Designing a minibinder against a divergent 4Fe-4S mono-cluster domain protein

A tryptophan in a lysine-rich loop was the most distinctive residue of the site on this target, a divergent 4Fe-4S mono-cluster domain-containing protein from Bacteroidota. All structures here were modeled, and the effects on binding are estimates that no experiment has tested.

Target sequence: MEANDLTKEYSNGEVTIVWKNSLCKHAAECVKNNSNVFKPKEKPWIVPENSTTEAIISTVKKCPSGALTYYINE

Starting binder, 74 residues: NRRRKREIKRRIKRNLRRLLRAIRRHAGKRKVREVLEIAEAILKLIEEDDDDDVDEYEAKLGIVVSLFREAMAE

Co-folded model of the target and the binder:
């Protein structure tokens, strides 16, 4: 298995952000648009606990490549 | 396994160092200097981390590539 085909999930309990590394062409927009959540210099780099569900959804929708998607828990 | 993850981690670090050399060559542009700071911080984090969280490191490498491409396009 190659690391380039990873899917990983990050949740704040209400919404789950899904990252697909192989589609990473527009990650810069997410980092610029919601730096409280998308923190490339930290581990983990996606911290949905720092933002509201509505702000997360808005940020993910601005990333058109499909590298970021979301679903509502439950 | 742990041995395979260490090999992947070394590959990621090697690729990031190579990418850093390219970024430094273009650091005359302010946007590229901003990416350089992020990339250097990421490499330092990966080098200091005892963990072999290769999924996270691969995502970080993809982020740096995305940010560099955007900075060069501007």

That tryptophan was target W45. The binder's third helix lay across it, reaching from target K8 and Y10 at one end to A27 and A28 at the other. The second helix rested against target P40 and K41, and an acidic binder loop paired with target K8 and K43. Each trial made substitutions in the best design so far, called the reference, and was compared with it.

With G62F, predicted binding was comparable to the reference. The glycine, in the third helix, had only grazed target C24, whereas phenylalanine lay against both C24 and N21. There was apparently room for a side chain, but a ring brought no advantage, and it was not kept.

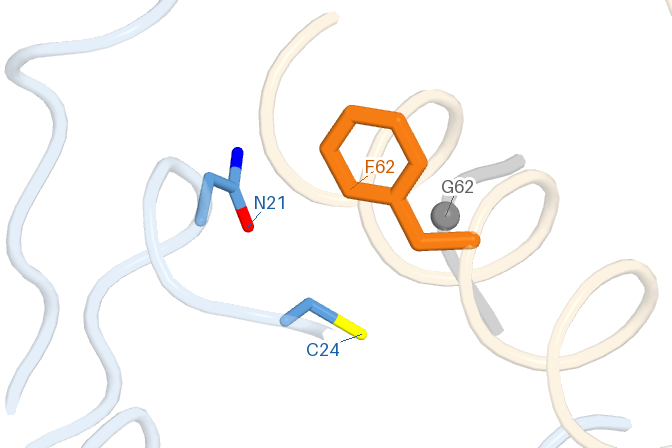
G62F beside target N21 and C24, with the old side chain in gray, the new one in orange and target residues in blue. Only one of the repeated predictions is pictured each time, with dashes for its possible hydrogen bonds; the text goes by what most predictions agree on, which may be fewer bonds.

For I38Y with L45M, the predicted change in binding was a decrease. In the second helix, I38 had rested on target P40 and K41, and L45 on target K43. The variant could not be placed reliably on the target, so neither its contacts nor the responsible substitution could be identified. Both were dropped.

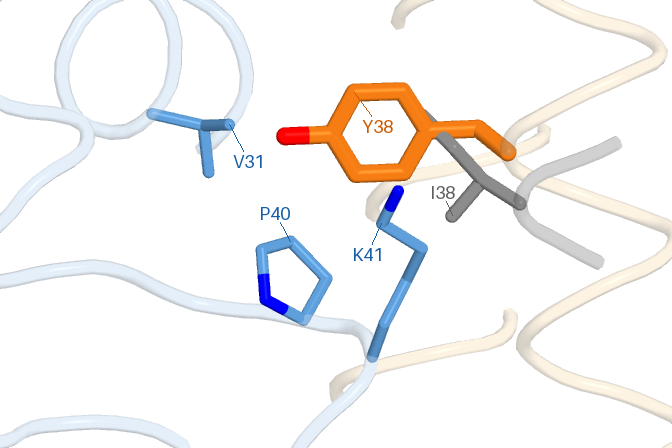
I38Y with target V31, P40 and K41.

Put simply, L67M with E74A left the modeled binder holding on about as before. Methionine, late in the third helix, kept leucine's contact with target A28 and also reached V31, while a salt bridge from binder D53 to target K43 disappeared. Terminal position 74 made no lasting contact in either form. The reference stood.

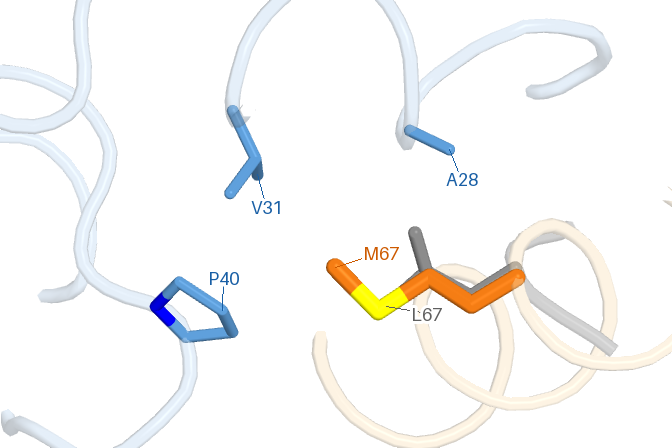
L67M with target A28, V31 and P40.

When E58D was made, binding was expected to be comparable. The glutamate, in the third helix, had brushed target N4, L6 and N21, and the shorter aspartate hydrogen-bonded to both asparagines. Such bonds may only have replaced bonds to water, and the substitution was not adopted.

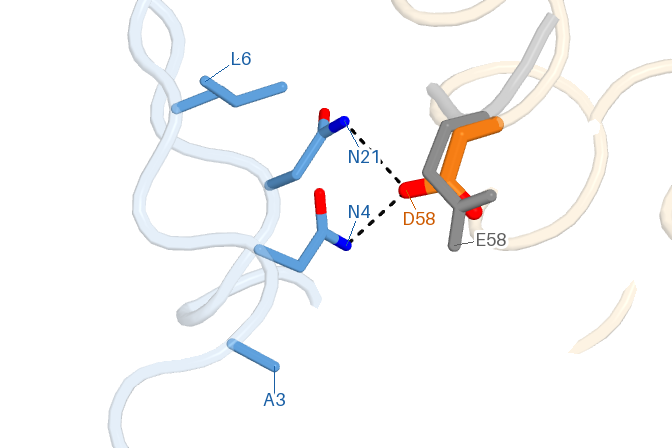
E58D with target A3, N4, L6 and N21.

For R4N with D55G, the computed change in binding was essentially none. Binder position 4, in the first helix, had no stable target contact before or after. D55, early in the third helix, had leaned on target L6 and K8, while glycine instead made a backbone hydrogen bond to target N21. The exchange may have evened out, and neither substitution was retained.

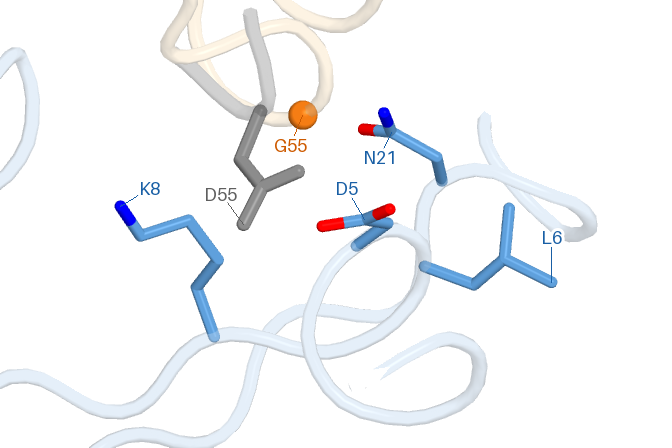
D55G with target D5, L6, K8 and N21.

In short, N1S with K60Q made the binder stick more tightly in the prediction. Position 1 formed no persistent contact either way. At position 60, in the third helix, glutamine preserved lysine's hydrogen bonds to the backbone of target P40 and E42. A neutral donor plausibly suited this lysine-rich loop better than another positive charge, although K60Q was not tested alone. Binder I63 and L67 gained contacts with target W19 and A27 respectively, while binder D53 lost its salt bridge to target K43. This design became the reference.

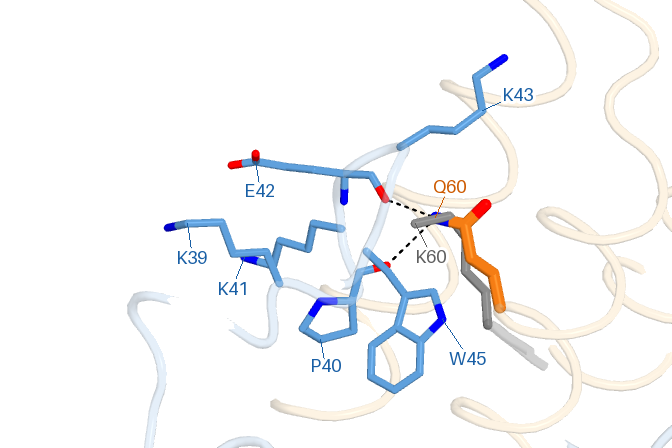
K60Q with target K39, P40, K41, E42, K43 and W45.

With E58A and L67R, binding was predicted to be poorer. In the new reference, E58 hydrogen-bonded to target N4, which alanine could not do. Arginine retained leucine's contact with target A28 but not A27, and binder S66 and E70 lost hydrogen bonds to the A27 backbone. Either substitution could have been responsible, and both were discarded.

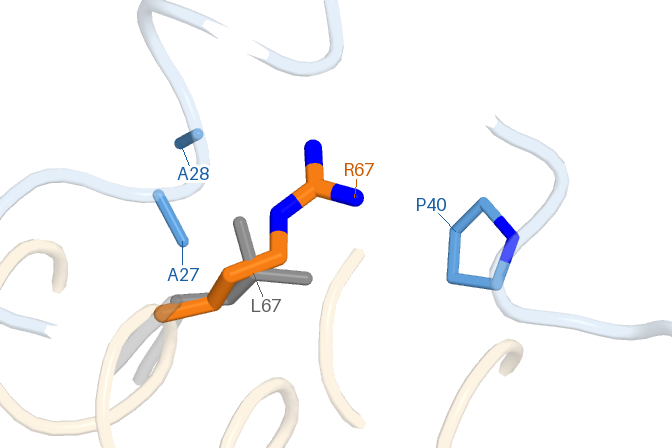
L67R with target A27, A28 and P40.

For I63Y, the estimated change in binding was negligible. Isoleucine, midway along the third helix, had touched target W19, A27 and W45. Tyrosine kept both tryptophans and exchanged A27 for A28, V31 and P40. Losses elsewhere, including the salt bridge from binder D53 to target K8, may have offset this wider reach. Isoleucine stayed.

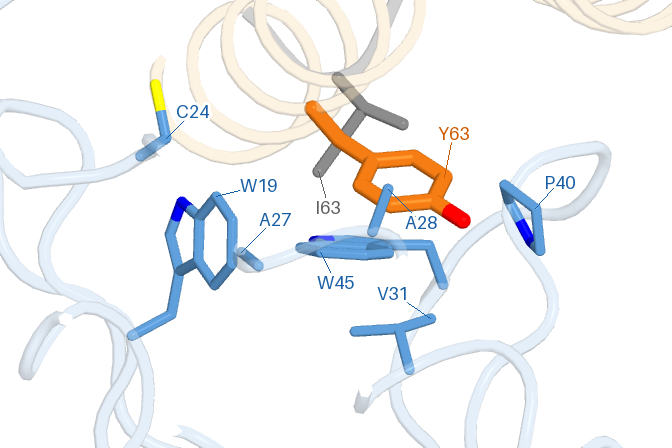
I63Y with target W19, C24, A27, A28, V31, P40 and W45.

Put simply, E56D gave the binder a tighter predicted grip. Near the start of the third helix, aspartate preserved glutamate's salt bridge to target K8, its hydrogen bonds to Y10 and the W45 backbone, and its contacts with K43 and P44. It also nestled against W45. Binder D53 and Y57 engaged target K43, and binder A59 met target W19, though some contacts farther along the helix were lost. The shorter acid probably let this end sit more snugly, and it entered the reference.

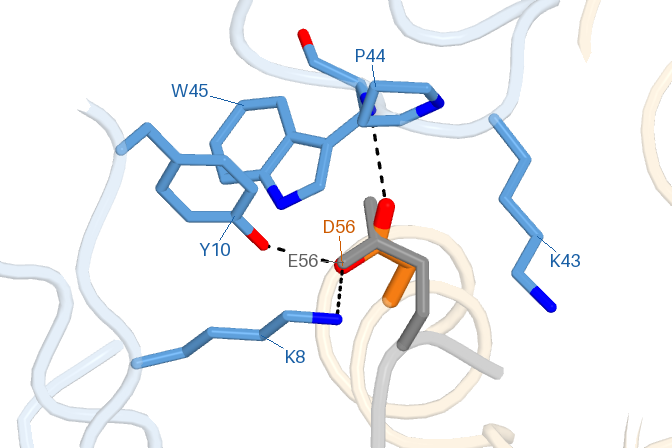
E56D with target K8, Y10, K43, P44 and W45.

When G62N was made, binding was expected to be better. Where glycine had only skimmed target C24, asparagine touched A3 and hydrogen-bonded to both the side chain and backbone of target N21. Binder S66 gained bonds to the target backbone at K25 and A27, although binder D56 lost its bond to the target W45 backbone. Since phenylalanine had not helped here, polar pairing seemed to matter more than filling space. G62N was carried forward.

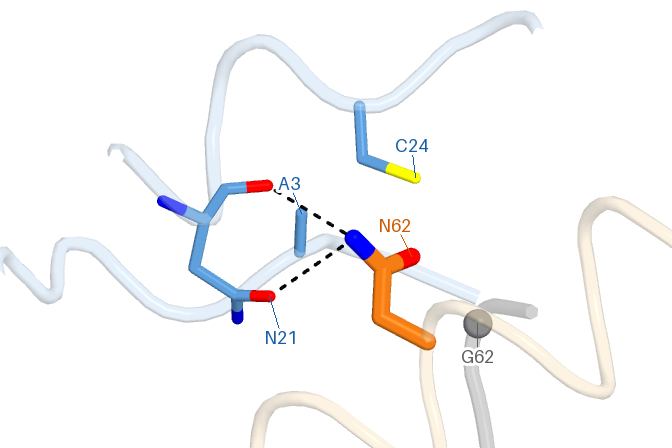
G62N with target A3, N21 and C24.

For L36R with S66V, the predicted change in binding was an increase. Position 36, in the second helix, had no regular contact as either residue. In the third helix, valine gave up serine's hydrogen bonds to the backbone of target K25 and A27 and fitted against C24, H26 and A27. A small nonpolar group may have covered this loop better, but the pairing left the credit uncertain. Both joined the reference.

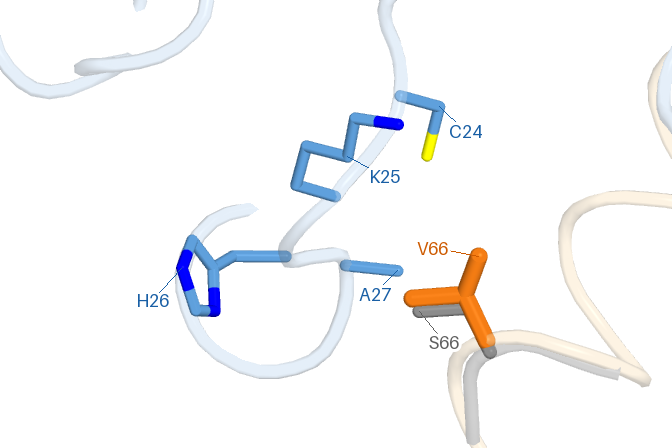
S66V with target C24, K25, H26 and A27.

In plain terms, L67A loosened the binder's modeled hold. Leucine had covered target A27 and A28, whereas alanine scarcely reached A28, and binder E70 lost its bond to the target A27 backbone. Together with the tolerated methionine, this suggested that these small target residues needed a sizable nonpolar partner. Leucine was retained.

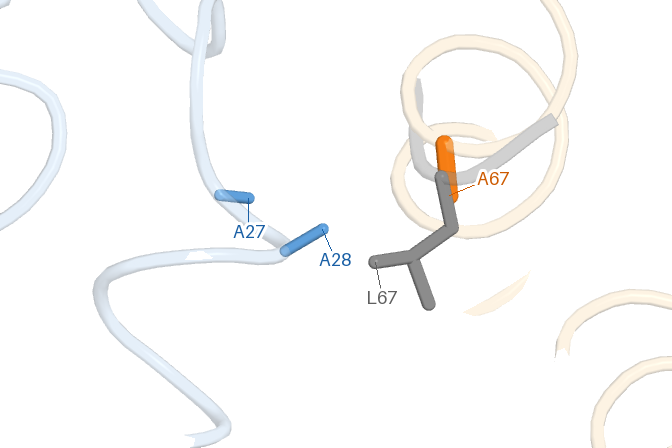
L67A with target A27 and A28.

With E58N and R69S, binding was predicted to be far poorer. Asparagine lost glutamate's hydrogen bond to target N4, and serine lost arginine's marginal contact with target K25. Binder N62 also lost its bond to the target N21 backbone, and binder N15 parted from target M1. The variants at 58 were consistent with a preference for an acid, but both nonacidic replacements had come with a second substitution. The pair was rejected.

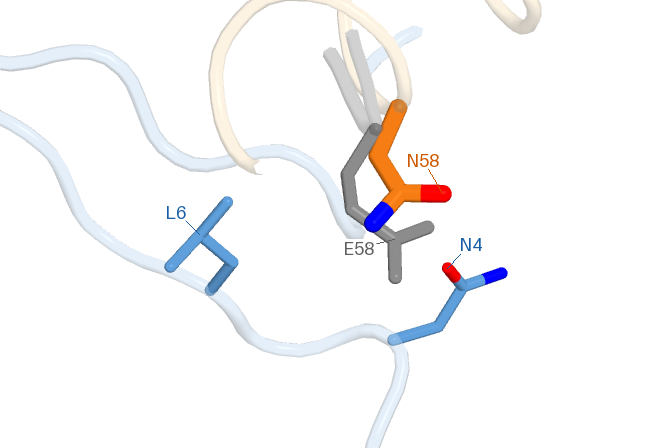
E58N with target N4 and L6.

For E37R with I63L, the computed change in binding was essentially nil. Position 37, in the second helix, only grazed target K41 with either charge. Leucine at 63 kept target A27 and W45 and traded W19 for P40. As with tyrosine, this hydrophobic patch seemed to accept different shapes. The reference was unchanged.

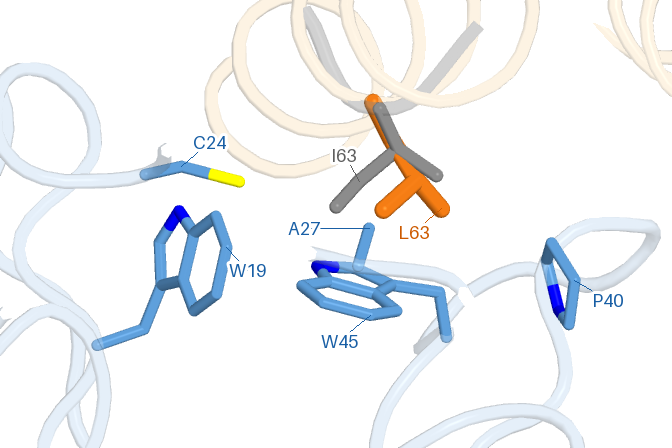
I63L with target W19, C24, A27, P40 and W45.

Put simply, D56R made the binder stick far less tightly in the model. Arginine lost the salt bridge to target K8, the hydrogen bond to Y10 and the contacts with P44 and W45, and brought a positive charge close to target K43. Binder D53 and Y57 lost contacts too. Repulsion and bulk probably both disrupted a site suited to a short acid, so aspartate remained.

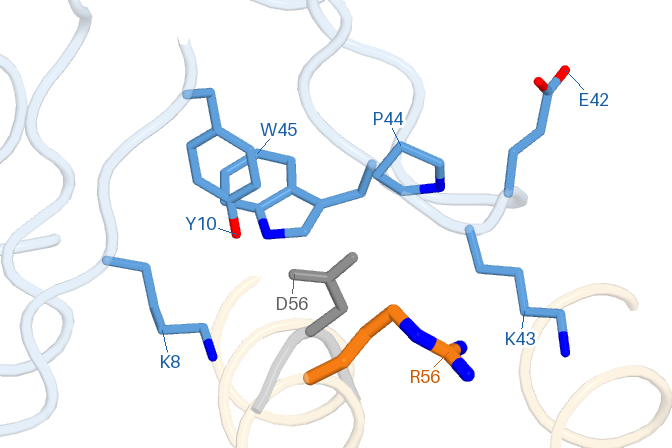
D56R with target K8, Y10, E42, K43, P44 and W45.

When I42R and Q60Y were made, binding was expected to be much poorer. Tyrosine touched target K43 and W45 but lacked glutamine's hydrogen bonds to the backbone of P40 and E42. Arginine, from the second helix, took over those bonds, where isoleucine had hardly met P40. Meanwhile binder D56 lost close contact with target Y10. Added bulk or positive charge may have unsettled the interface, but the two effects could not be separated. Neither was kept.

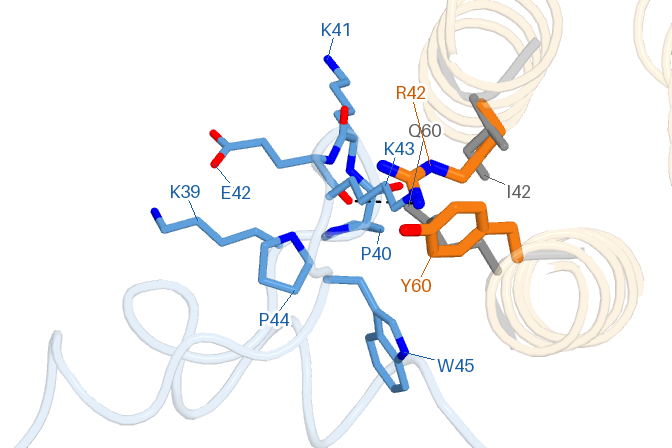
Q60Y and I42R with target K39, P40, K41, E42, K43, P44 and W45.

The best design overall carried N1S, L36R, E56D, K60Q, G62N and S66V. Its predicted binding was far better than that of the start, and its interface was modeled with confidence.

Final sequence: SRRRKREIKRRIKRNLRRLLRAIRRHAGKRKVREVREIAEAILKLIEEDDDDDVDDYEAQLNIVVVLFREAMAE

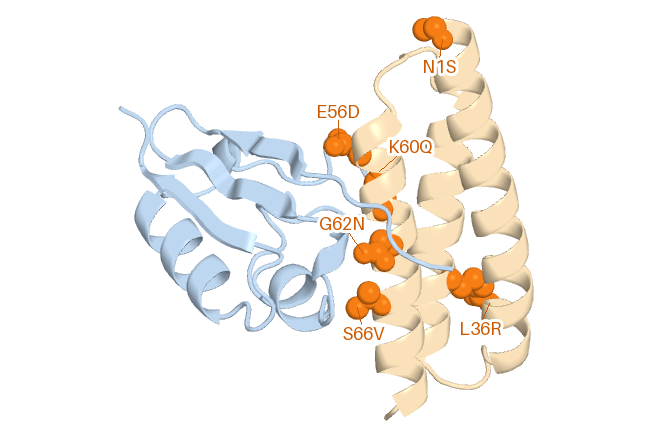
The final complex, with the target in pale blue, the binder in pale orange and side chains that differ from the start as orange spheres.

The predictions favored an interface carried mainly by the binder's third helix. They preferred a short acid at 56, against target K8, Y10 and W45, and asparagine at 62, paired with target N21. Position 63 accepted several hydrophobic shapes near target W45, while 67 needed a sizable nonpolar side chain over target A28. On evidence from paired substitutions, they also favored a neutral hydrogen-bond donor at 60 for the backbone of target P40 and E42, a small nonpolar residue at 66 against target C24, H26 and A27, and an acid at 58 beside target N4. Binder D49, D51 and D53 supplied further negative charge opposite target K43 and K8, but were never varied.

The clearest things to avoid in these predictions were a positive charge at 56 and trimming 67 to alanine. Less certainly, they argued against removing the acid at 58, placing arginine at 67, or crowding the target's P40 loop with larger side chains at binder positions 38, 42 and 60.